The target is a DUF86 domain-containing protein from Mycolicibacterium, possibly one domain of a longer chain. Its site comprises two helical stretches and the loop between them.

Target sequence: MGLNSVQRERICGHLEFGVSRLRDLKASDVPSRAALENVDVLDAVLMKLQGAGESLHGVERAVNPKRKEDSKDPHYLDVRYPSEHWKGARHLRNIISHGYVTVDNDIVWDVIQNHVDGLIADMIAVIRDLSP

Starting binder: MPSIKLNENSSPWDRVAYNALREMRRRLKRDIRDMRRIIRDIRSDPELESNELLQAALRLAEYYLAKYREMLREVERML

Structure prediction before any mutation:
Amino acid sequence: MGLNSVQRERICGHLEFGVSRLRDLKASDVPSRAALENVDVLDAVLMKLQGAGESLHGVERAVNPKRKEDSKDPHYLDVRYPSEHWKGARHLRNIISHGYVTVDNDIVWDVIQNHVDGLIADMIAVIRDLSP
Amino acid sequence: MPSIKLNENSSPWDRVAYNALREMRRRLKRDIRDMRRIIRDIRSDPELESNELLQAALRLAEYYLAKYREMLREVERML
């Protein structure tokens, strides 16, 4: 395994935070693509997506606290718990953190509709595997 | 906005506006550099053609890059 109990607890904490943000997104029940034209709705969605991506970066920091920002090494989650959702979610956090311009709502809607549920499921699976 | 160039007769207001535009230019250049790096990293990922979330991230990054370049051109025209 290679992880001590403190690292496992920190990883689970990060993932639980990410799941909470994505569940809040699902609970807000954005009814349509057109709803994203309301800037308050869009900003809330982006904040929750950013929070989820931040949780994945937090997992890596818990495992590799000395990892350099520009490292090309594989992330812990990509190796130990392969998922189609990790890389995109981490990139979305980095992209959204630069966001002080209007976004393309079609792209954001696609993420909500097609990828949030899978991301939640994979985060929960890791939490379950690491919890006693 | 008209061009703002500084000289010995410039007002304090002109100096504030000029410095603000220079700071915006610097920030835009940094953001463009960072977004180009993200795009390069995504485009070089062998999973890109089969990973729909990664494709969505790429489209969003490309959108931001285009907007930042538009803003940079406008700022540079004012300086």
């Amino acid at each position: 395994m290679g992880l001590n109990s403190v690292q496992r607890e920190r990883i689970c904490g990060h993932l639980e935070f990410g799941v909470s943000r994505l569940r809040d997104l699902k609970a807000s029940d954005v009814p349509s693509r057109a709803a994203l034209e309301n800037v308050d709705v869009l900003d809330a969605v982006l904040m929750k997506l950013q929070g989820a991506g931040e949780s994945l970066h937090g997992v890596e920091r818990a495992v590799n606290p000395k990892r350099k920002e520009d490292s090309k090494d594989p992330h812990y989650l990509d190796v130990r718990y392969p998922s189609e959702h990790w890389k995109g979610a981490r990139h979305l956090r980095n992209i959204i953190s630069h966001g002080y311009v209007t976004v393309d709502n079609d792209i954001v809607w696609d993420v909500i509709q097609n990828h949030v549920d899978g991301l939640i499921a994979d985060m929960i699976a890791v939490i379950r595997d690491l919890s006693p | 906005m008209p061009s703002i160039k500084l000289n010995e007769n410039s007002s304090p207001w002109d100096r504030v506006a000029y410095n603000a535009l220079r700071e915006m230019r610097r920030r835009l250049k940094r953001d463009i550099r960072d977004m180009r790096r993200i795009i390069r990293d995504i485009r070089s990922d062998p999973e890109l053609e089969s990973n729909e979330l990664l494709q969505a991230a790429l489209r969003l990054a490309e959108y931001y890059l285009a907007k930042y370049r538009e803003m940079l051109r406008e700022v540079e025209r004012m300086l």

The binder's first helix lies along target H91, I95, H98 and Y100, its connecting loop meets E84 and K87, and its second helix runs from H115 past I107 to V101. All structures and changes in binding here are computed, and none has been confirmed by measurement.

## Design 1

Problem: How do I38T and E47P affect the starting binder?

Solution: They are predicted to be very harmful. Binder I38 rested against target N94 and I95, and E47 formed a salt bridge with target K87. Threonine offers less nonpolar surface and proline has no charge, so either could explain why the binder can no longer be placed reliably.

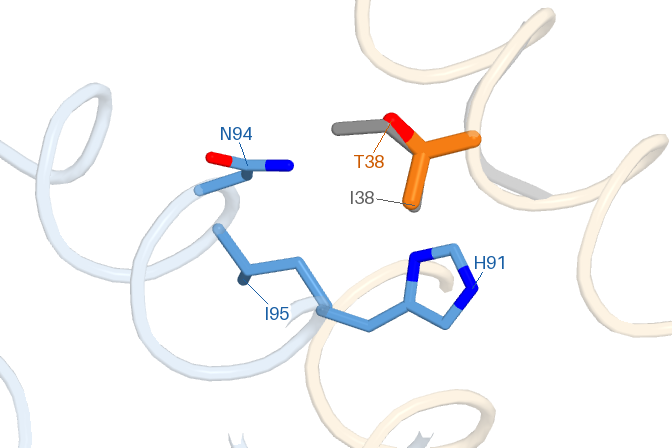
I38T near target H91, N94 and I95, with the old side chain gray, the new one orange and target residues blue. These views use one predicted model apiece and draw its polar contacts as dashes; the text follows the consensus of the predictions, so the two can differ.

## Design 2

Problem: What follows from M35E, D45E and A56N?

Solution: This design falls far behind in the prediction, its placement uncertain. M35E puts a charge where methionine covered target I95 and H98, a plausible cost. However, D45E also lengthens a salt-bridge partner of target K87, and A56N adds polarity near target V111.

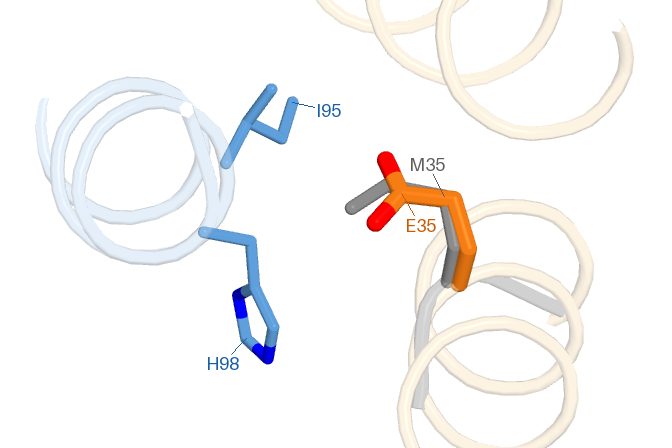
M35E, laid onto the earlier design's pose, beside target I95 and H98.

## Design 3

Problem: Do E52K and A56P suit the second helix?

Solution: The pair is predicted to be harmful, and no dependable complex emerges. Binder E52 only grazed target H115, and A56 was similarly close to I107, D110 and V111. Proline interrupts a helix's backbone hydrogen bonding, making it the likelier cause.

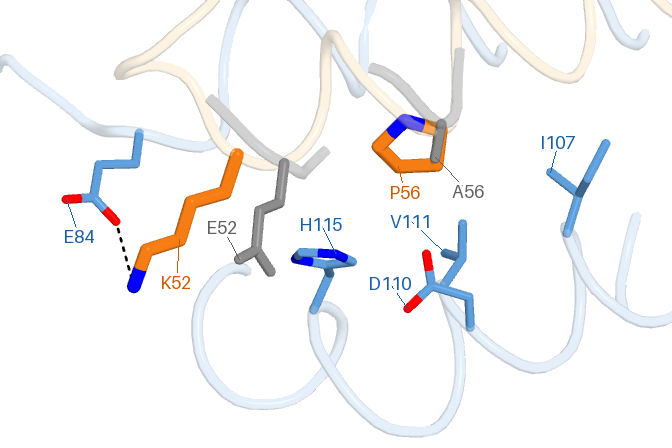
A56P and E52K with target E84, I107, D110, V111 and H115.

## Design 4

Problem: What do D31Q, L60V and Y64N do together?

Solution: They are predicted to be harmless, without being helpful. Binder Q31 gives up aspartate's hydrogen bond to target Y100 for one to the H98 backbone. V60 keeps target I95 and I107 and adds L92 and V103. N64 loses much of tyrosine's packing but bonds to the target T102 backbone. Gains may offset losses, and the starting binder remains the running best.

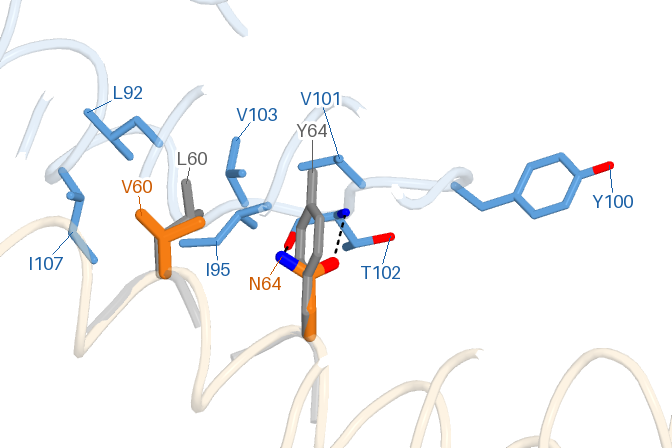
Y64N and L60V among target L92, I95, Y100 to V103 and I107.

## Design 5

Problem: How does K67Q fare alone?

Solution: It comes out far ahead in the prediction and becomes the running best. Lysine merely brushed target V101, whereas glutamine lies against T102 and hydrogen-bonds to its backbone and side chain. An amide can both donate and accept hydrogen bonds, which probably suits this loop. Nearby, binder Y64 gains target I96, and Y68 bonds to the G99 backbone.

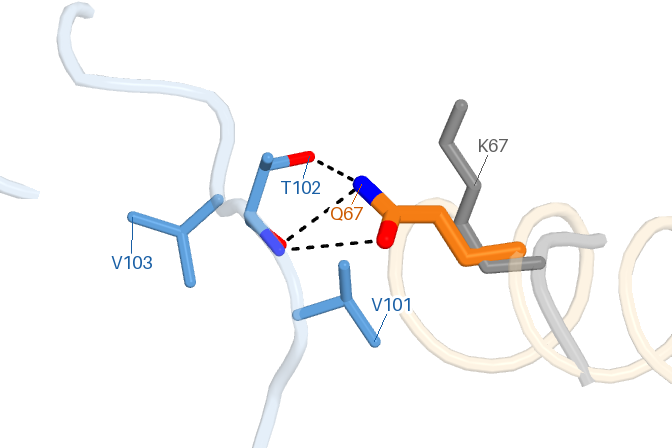
K67Q beside target V101, T102 and V103.

## Design 6

Problem: What does L53F do to the running best?

Solution: The prediction is essentially unchanged, and the mutation is not kept. The ring retains leucine's contacts with target H85, G88, V111 and H115 and adds A89 and L92. Binder A57 loses L92, however, so the packing may simply be redistributed.

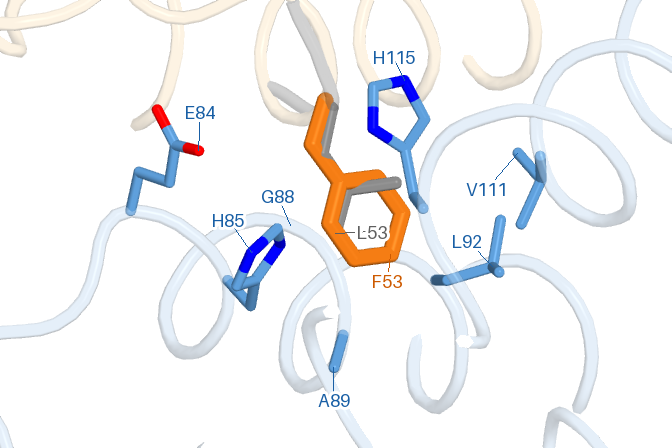
L53F among target E84, H85, G88, A89, L92, V111 and H115.

## Design 7

Problem: What is the effect of Y64W?

Solution: It is predicted to be very harmful. Tryptophan keeps tyrosine's contacts with target I95, I96, Y100 and V103, adds G99 and bonds to the T102 backbone. Meanwhile, binder Q67 loses its own backbone bond and packing at T102. The larger ring seems to displace a more valuable interaction.

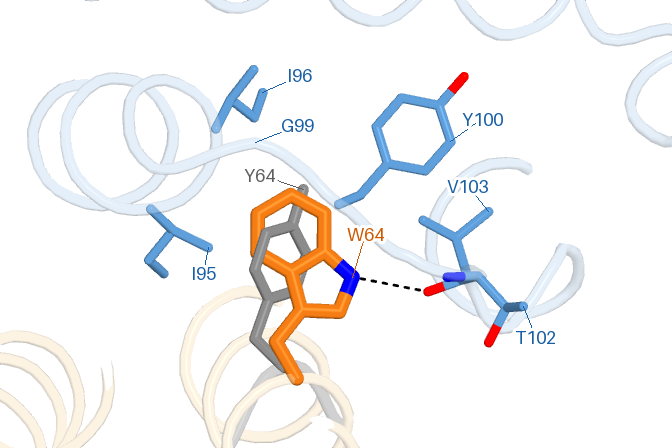
Y64W with target I95, I96, G99, Y100, T102 and V103.

## Design 8

Problem: Where do D34N, E47K and L54V leave the binder?

Solution: They leave it far behind in the prediction, with no trustworthy position. Binder D34 hydrogen-bonded to target H98, while E47 and L54 both met target K87. Replacing a salt bridge with like charges is an obvious suspect, though the lost charge at 34 and shorter side chain at 54 may contribute.

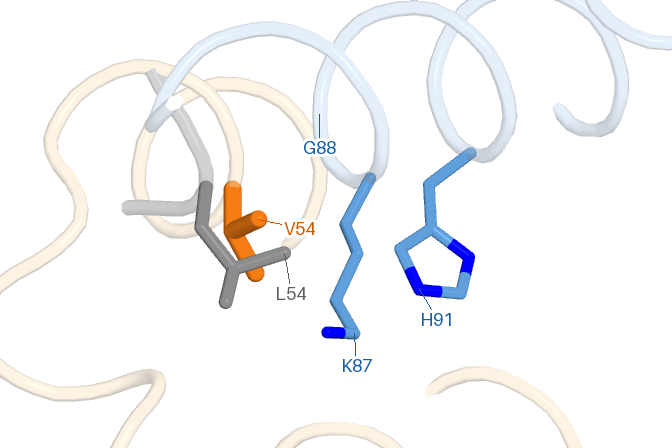
L54V near target K87, G88 and H91.

## Design 9

Problem: How does the second helix respond to A56M, R59N and A61V?

Solution: The set is predicted to be strongly harmful, and the binding geometry becomes unclear. Binder R59 lay against target I107 and paired with D110, a salt bridge asparagine cannot make. Larger side chains at 56, near target V111, and 61, against I95, might also crowd the interface.

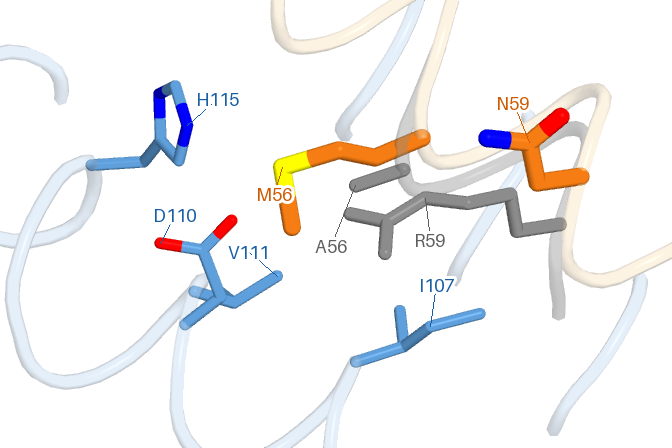
A56M and R59N facing target I107, D110, V111 and H115.

## Design 10

Problem: What happens with P2E, Q67K and M78A?

Solution: The design comes out far behind in the prediction. Binder positions 2 and 78 have no lasting target contact before or after. Restoring lysine at 67 removes the bonds to target T102, along with the Y64 and Y68 contacts gained in design 5. That mirror image points to Q67K as the main cause.

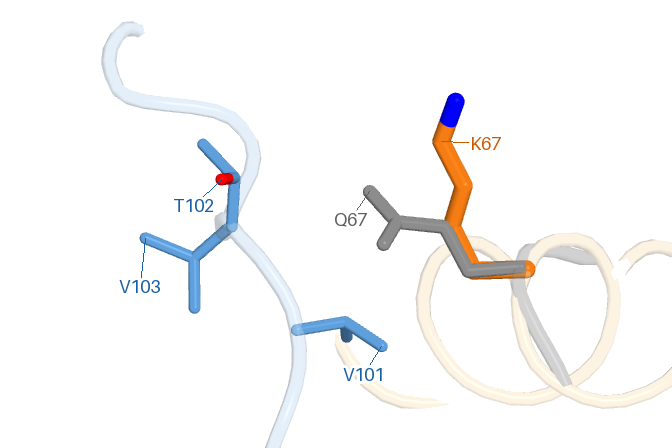
Q67K beside target V101, T102 and V103.

## Design 11

Problem: What do I38D, A56L and L60I produce?

Solution: Together they are predicted to be very harmful, and the complex is poorly defined. I38D brings a charge to a nonpolar contact with target I95. A56L adds bulk near target V111, and L60I reshapes the side chain touching I95 and I107. Burying aspartate is probably costly, but its effect is not isolated.

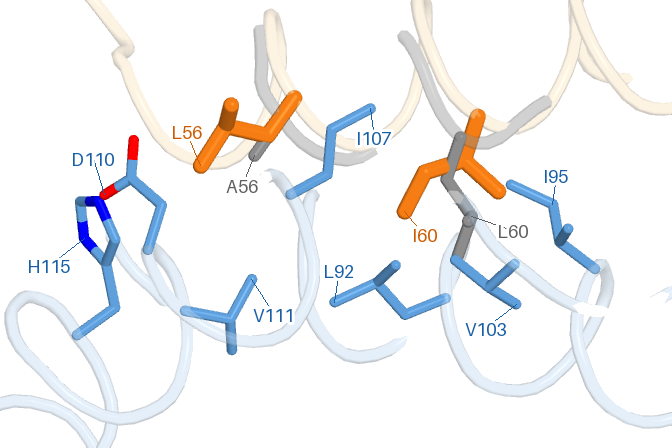
L60I and A56L with target L92, I95, V103, I107, D110, V111 and H115.

## Design 12

Problem: How do D41E, N51D and E52Y compare with the running best?

Solution: They trail it by a wide margin in the prediction, without a convincing placement. Binder N51 hydrogen-bonded to the backbone of target E84. Aspartate lacks that amide donor and may repel the glutamate. Binder D41 and E52 made only glancing contacts, which explain little.

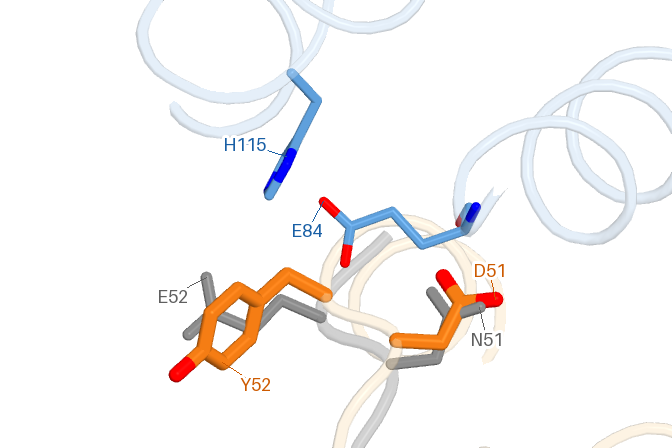
N51D and E52Y near target E84 and H115.

## Design 13

Problem: What comes of pairing L53V with Y64S?

Solution: The pair is predicted to be severely harmful, leaving the binder's position unresolved. Both side chains shrink, one beside target H85, G88, V111 and H115, the other beside I95, I96, Y100 and V103. Lost packing is a reasonable explanation, although design 4 tolerated a small residue at 64 in a different setting.

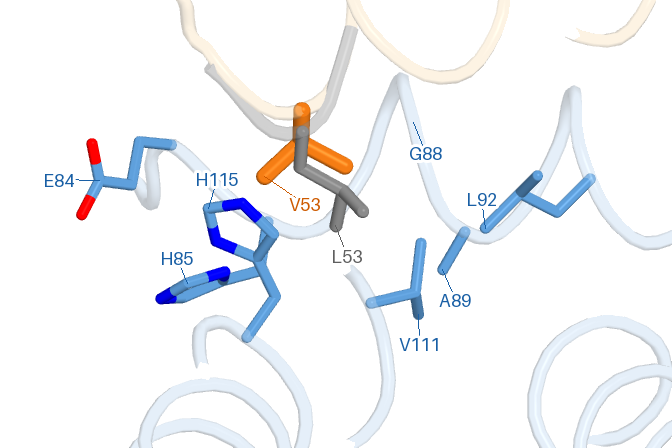
L53V among target E84, H85, G88, A89, L92, V111 and H115.

## Design 14

Problem: What is the result of I38T, L53A and A56F?

Solution: This combination lands far behind in the prediction and cannot be positioned with confidence. It trims the binder's nonpolar side chains against target I95 and H85 while inserting a ring near I107 and V111. Bulk at 56 apparently does not compensate, and may itself obstruct.

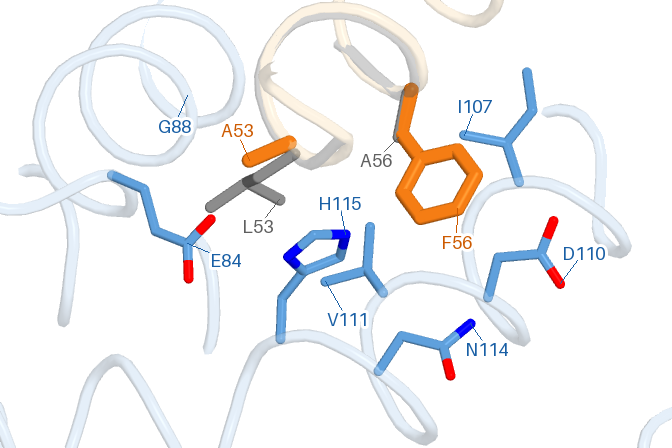
L53A and A56F with target E84, G88, I107, D110, V111, N114 and H115.

## Design 15

Problem: How does L53F fare alongside M24L?

Solution: The pair comes out ahead in the prediction and becomes the running best. F53 again adds target A89 and L92, and binder R27 now lies against and hydrogen-bonds to target Y100, though A57, R59 and Y68 lose contacts. Since L53F alone made no difference, M24L seems to matter, alone or in combination. It has no persistent target contact, so any effect is presumably indirect.

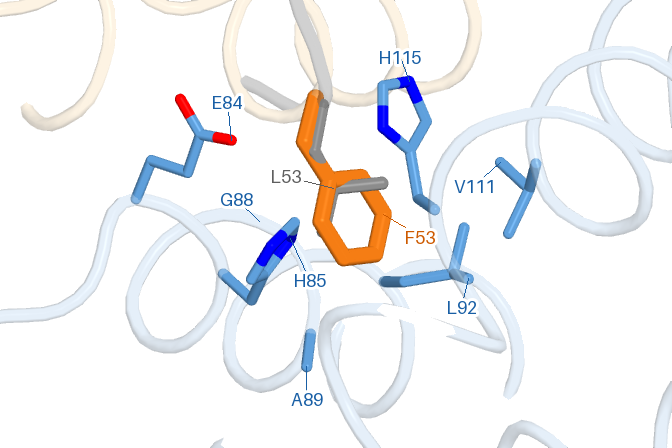
L53F beside target E84, H85, G88, A89, L92, V111 and H115.

## Design 16

Problem: What do P2R, R27Q and E52K contribute?

Solution: They are predicted to be helpful, and all are carried into the new running best. Binder Q27 stays against target Y100 but loses arginine's hydrogen bond, K52 only skims target H115, and R2 makes no regular contact. These contacts do not explain the gain. The presence of E52K here does strengthen the case against proline in design 3.

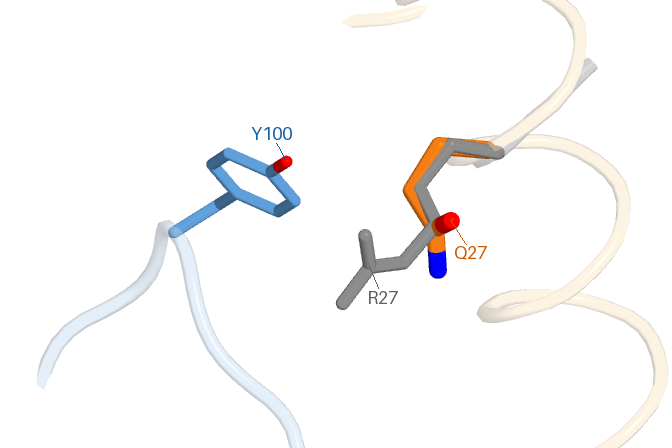
R27Q beside target Y100.

## Design 17

Problem: What changes with A56R and Y68F?

Solution: The design comes out behind in the prediction. Binder R56 forms a salt bridge with target D110, but R59 loses its own, so the bridge merely changes hands. F68 touches target H98, Y100 and V101 but lacks the hydroxyl that bonded to the G99 backbone. Binder L28 and D31 gain contact with Y100, apparently too little to compensate.

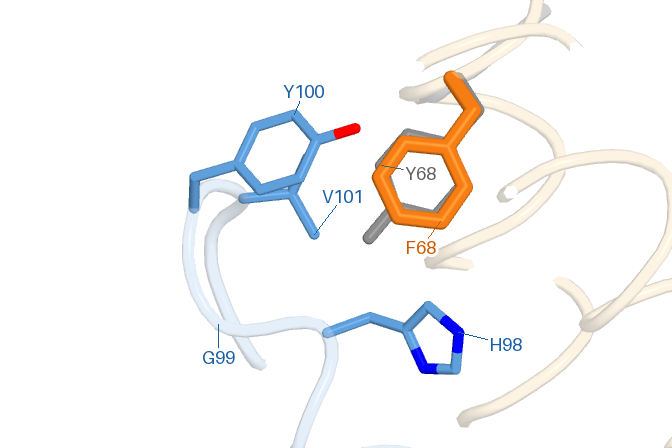
Y68F with target H98, G99, Y100 and V101.

## Design 18

Problem: How do D31S and A66R affect the running best?

Solution: They are predicted to be very harmful. Serine scarcely reaches target H98, which aspartate rested against, and binder position 66 stays clear of the target. Binder Y64 also loses H98, and Q67 loses its hydrogen bonds to T102. A shift along the target loop could be responsible, though either mutation might cause it.

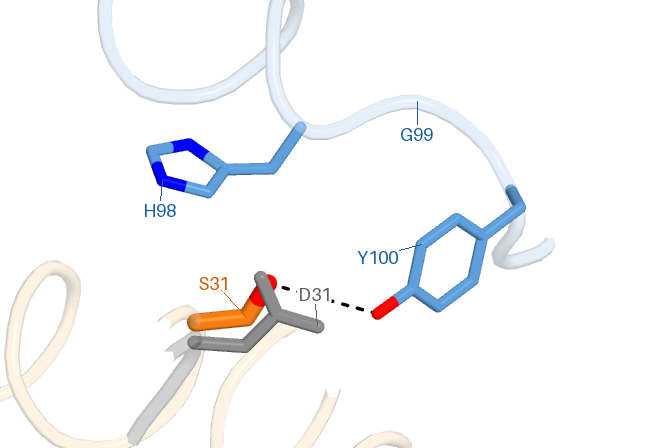
D31S near target H98, G99 and Y100.

## What the target wants

The overall best is design 16, which carries P2R, M24L, R27Q, E52K, L53F and K67Q and comes out far ahead of the start in the prediction.

Final binder: MRSIKLNENSSPWDRVAYNALRELRRQLKRDIRDMRRIIRDIRSDPELESNKFLQAALRLAEYYLAQYREMLREVERML

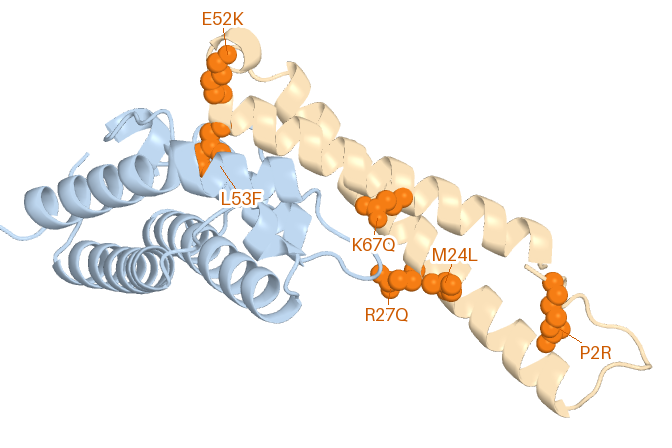
The final complex, with the target pale blue, the binder pale orange and side chains that differ from the start as orange spheres.

The predictions most clearly favor glutamine at binder position 67, hydrogen-bonding to target T102. Beside it, they favor tyrosine at 64, against target I95 and V103, and at 68, bonding to the G99 backbone. Nonpolar binder residues M35, I38, L60 and A61 cover target I95, while leucine or phenylalanine at 53 fills the patch around target G88, V111 and H115.

Polar partners complete the modelled interface: binder D31 and D34 at target H98, D45 and E47 at K87, N51 at the E84 backbone, and R59 at D110.

The predictions disfavor lysine at 67 and tryptophan at 64. More tentatively, because these mutations came in groups, they argue against polar residues at 35 and 38, losing the acid at 47, shrinking 53, and replacing the small alanine at 56. A new contact deserves caution whenever it displaces a neighbor's, especially at target T102.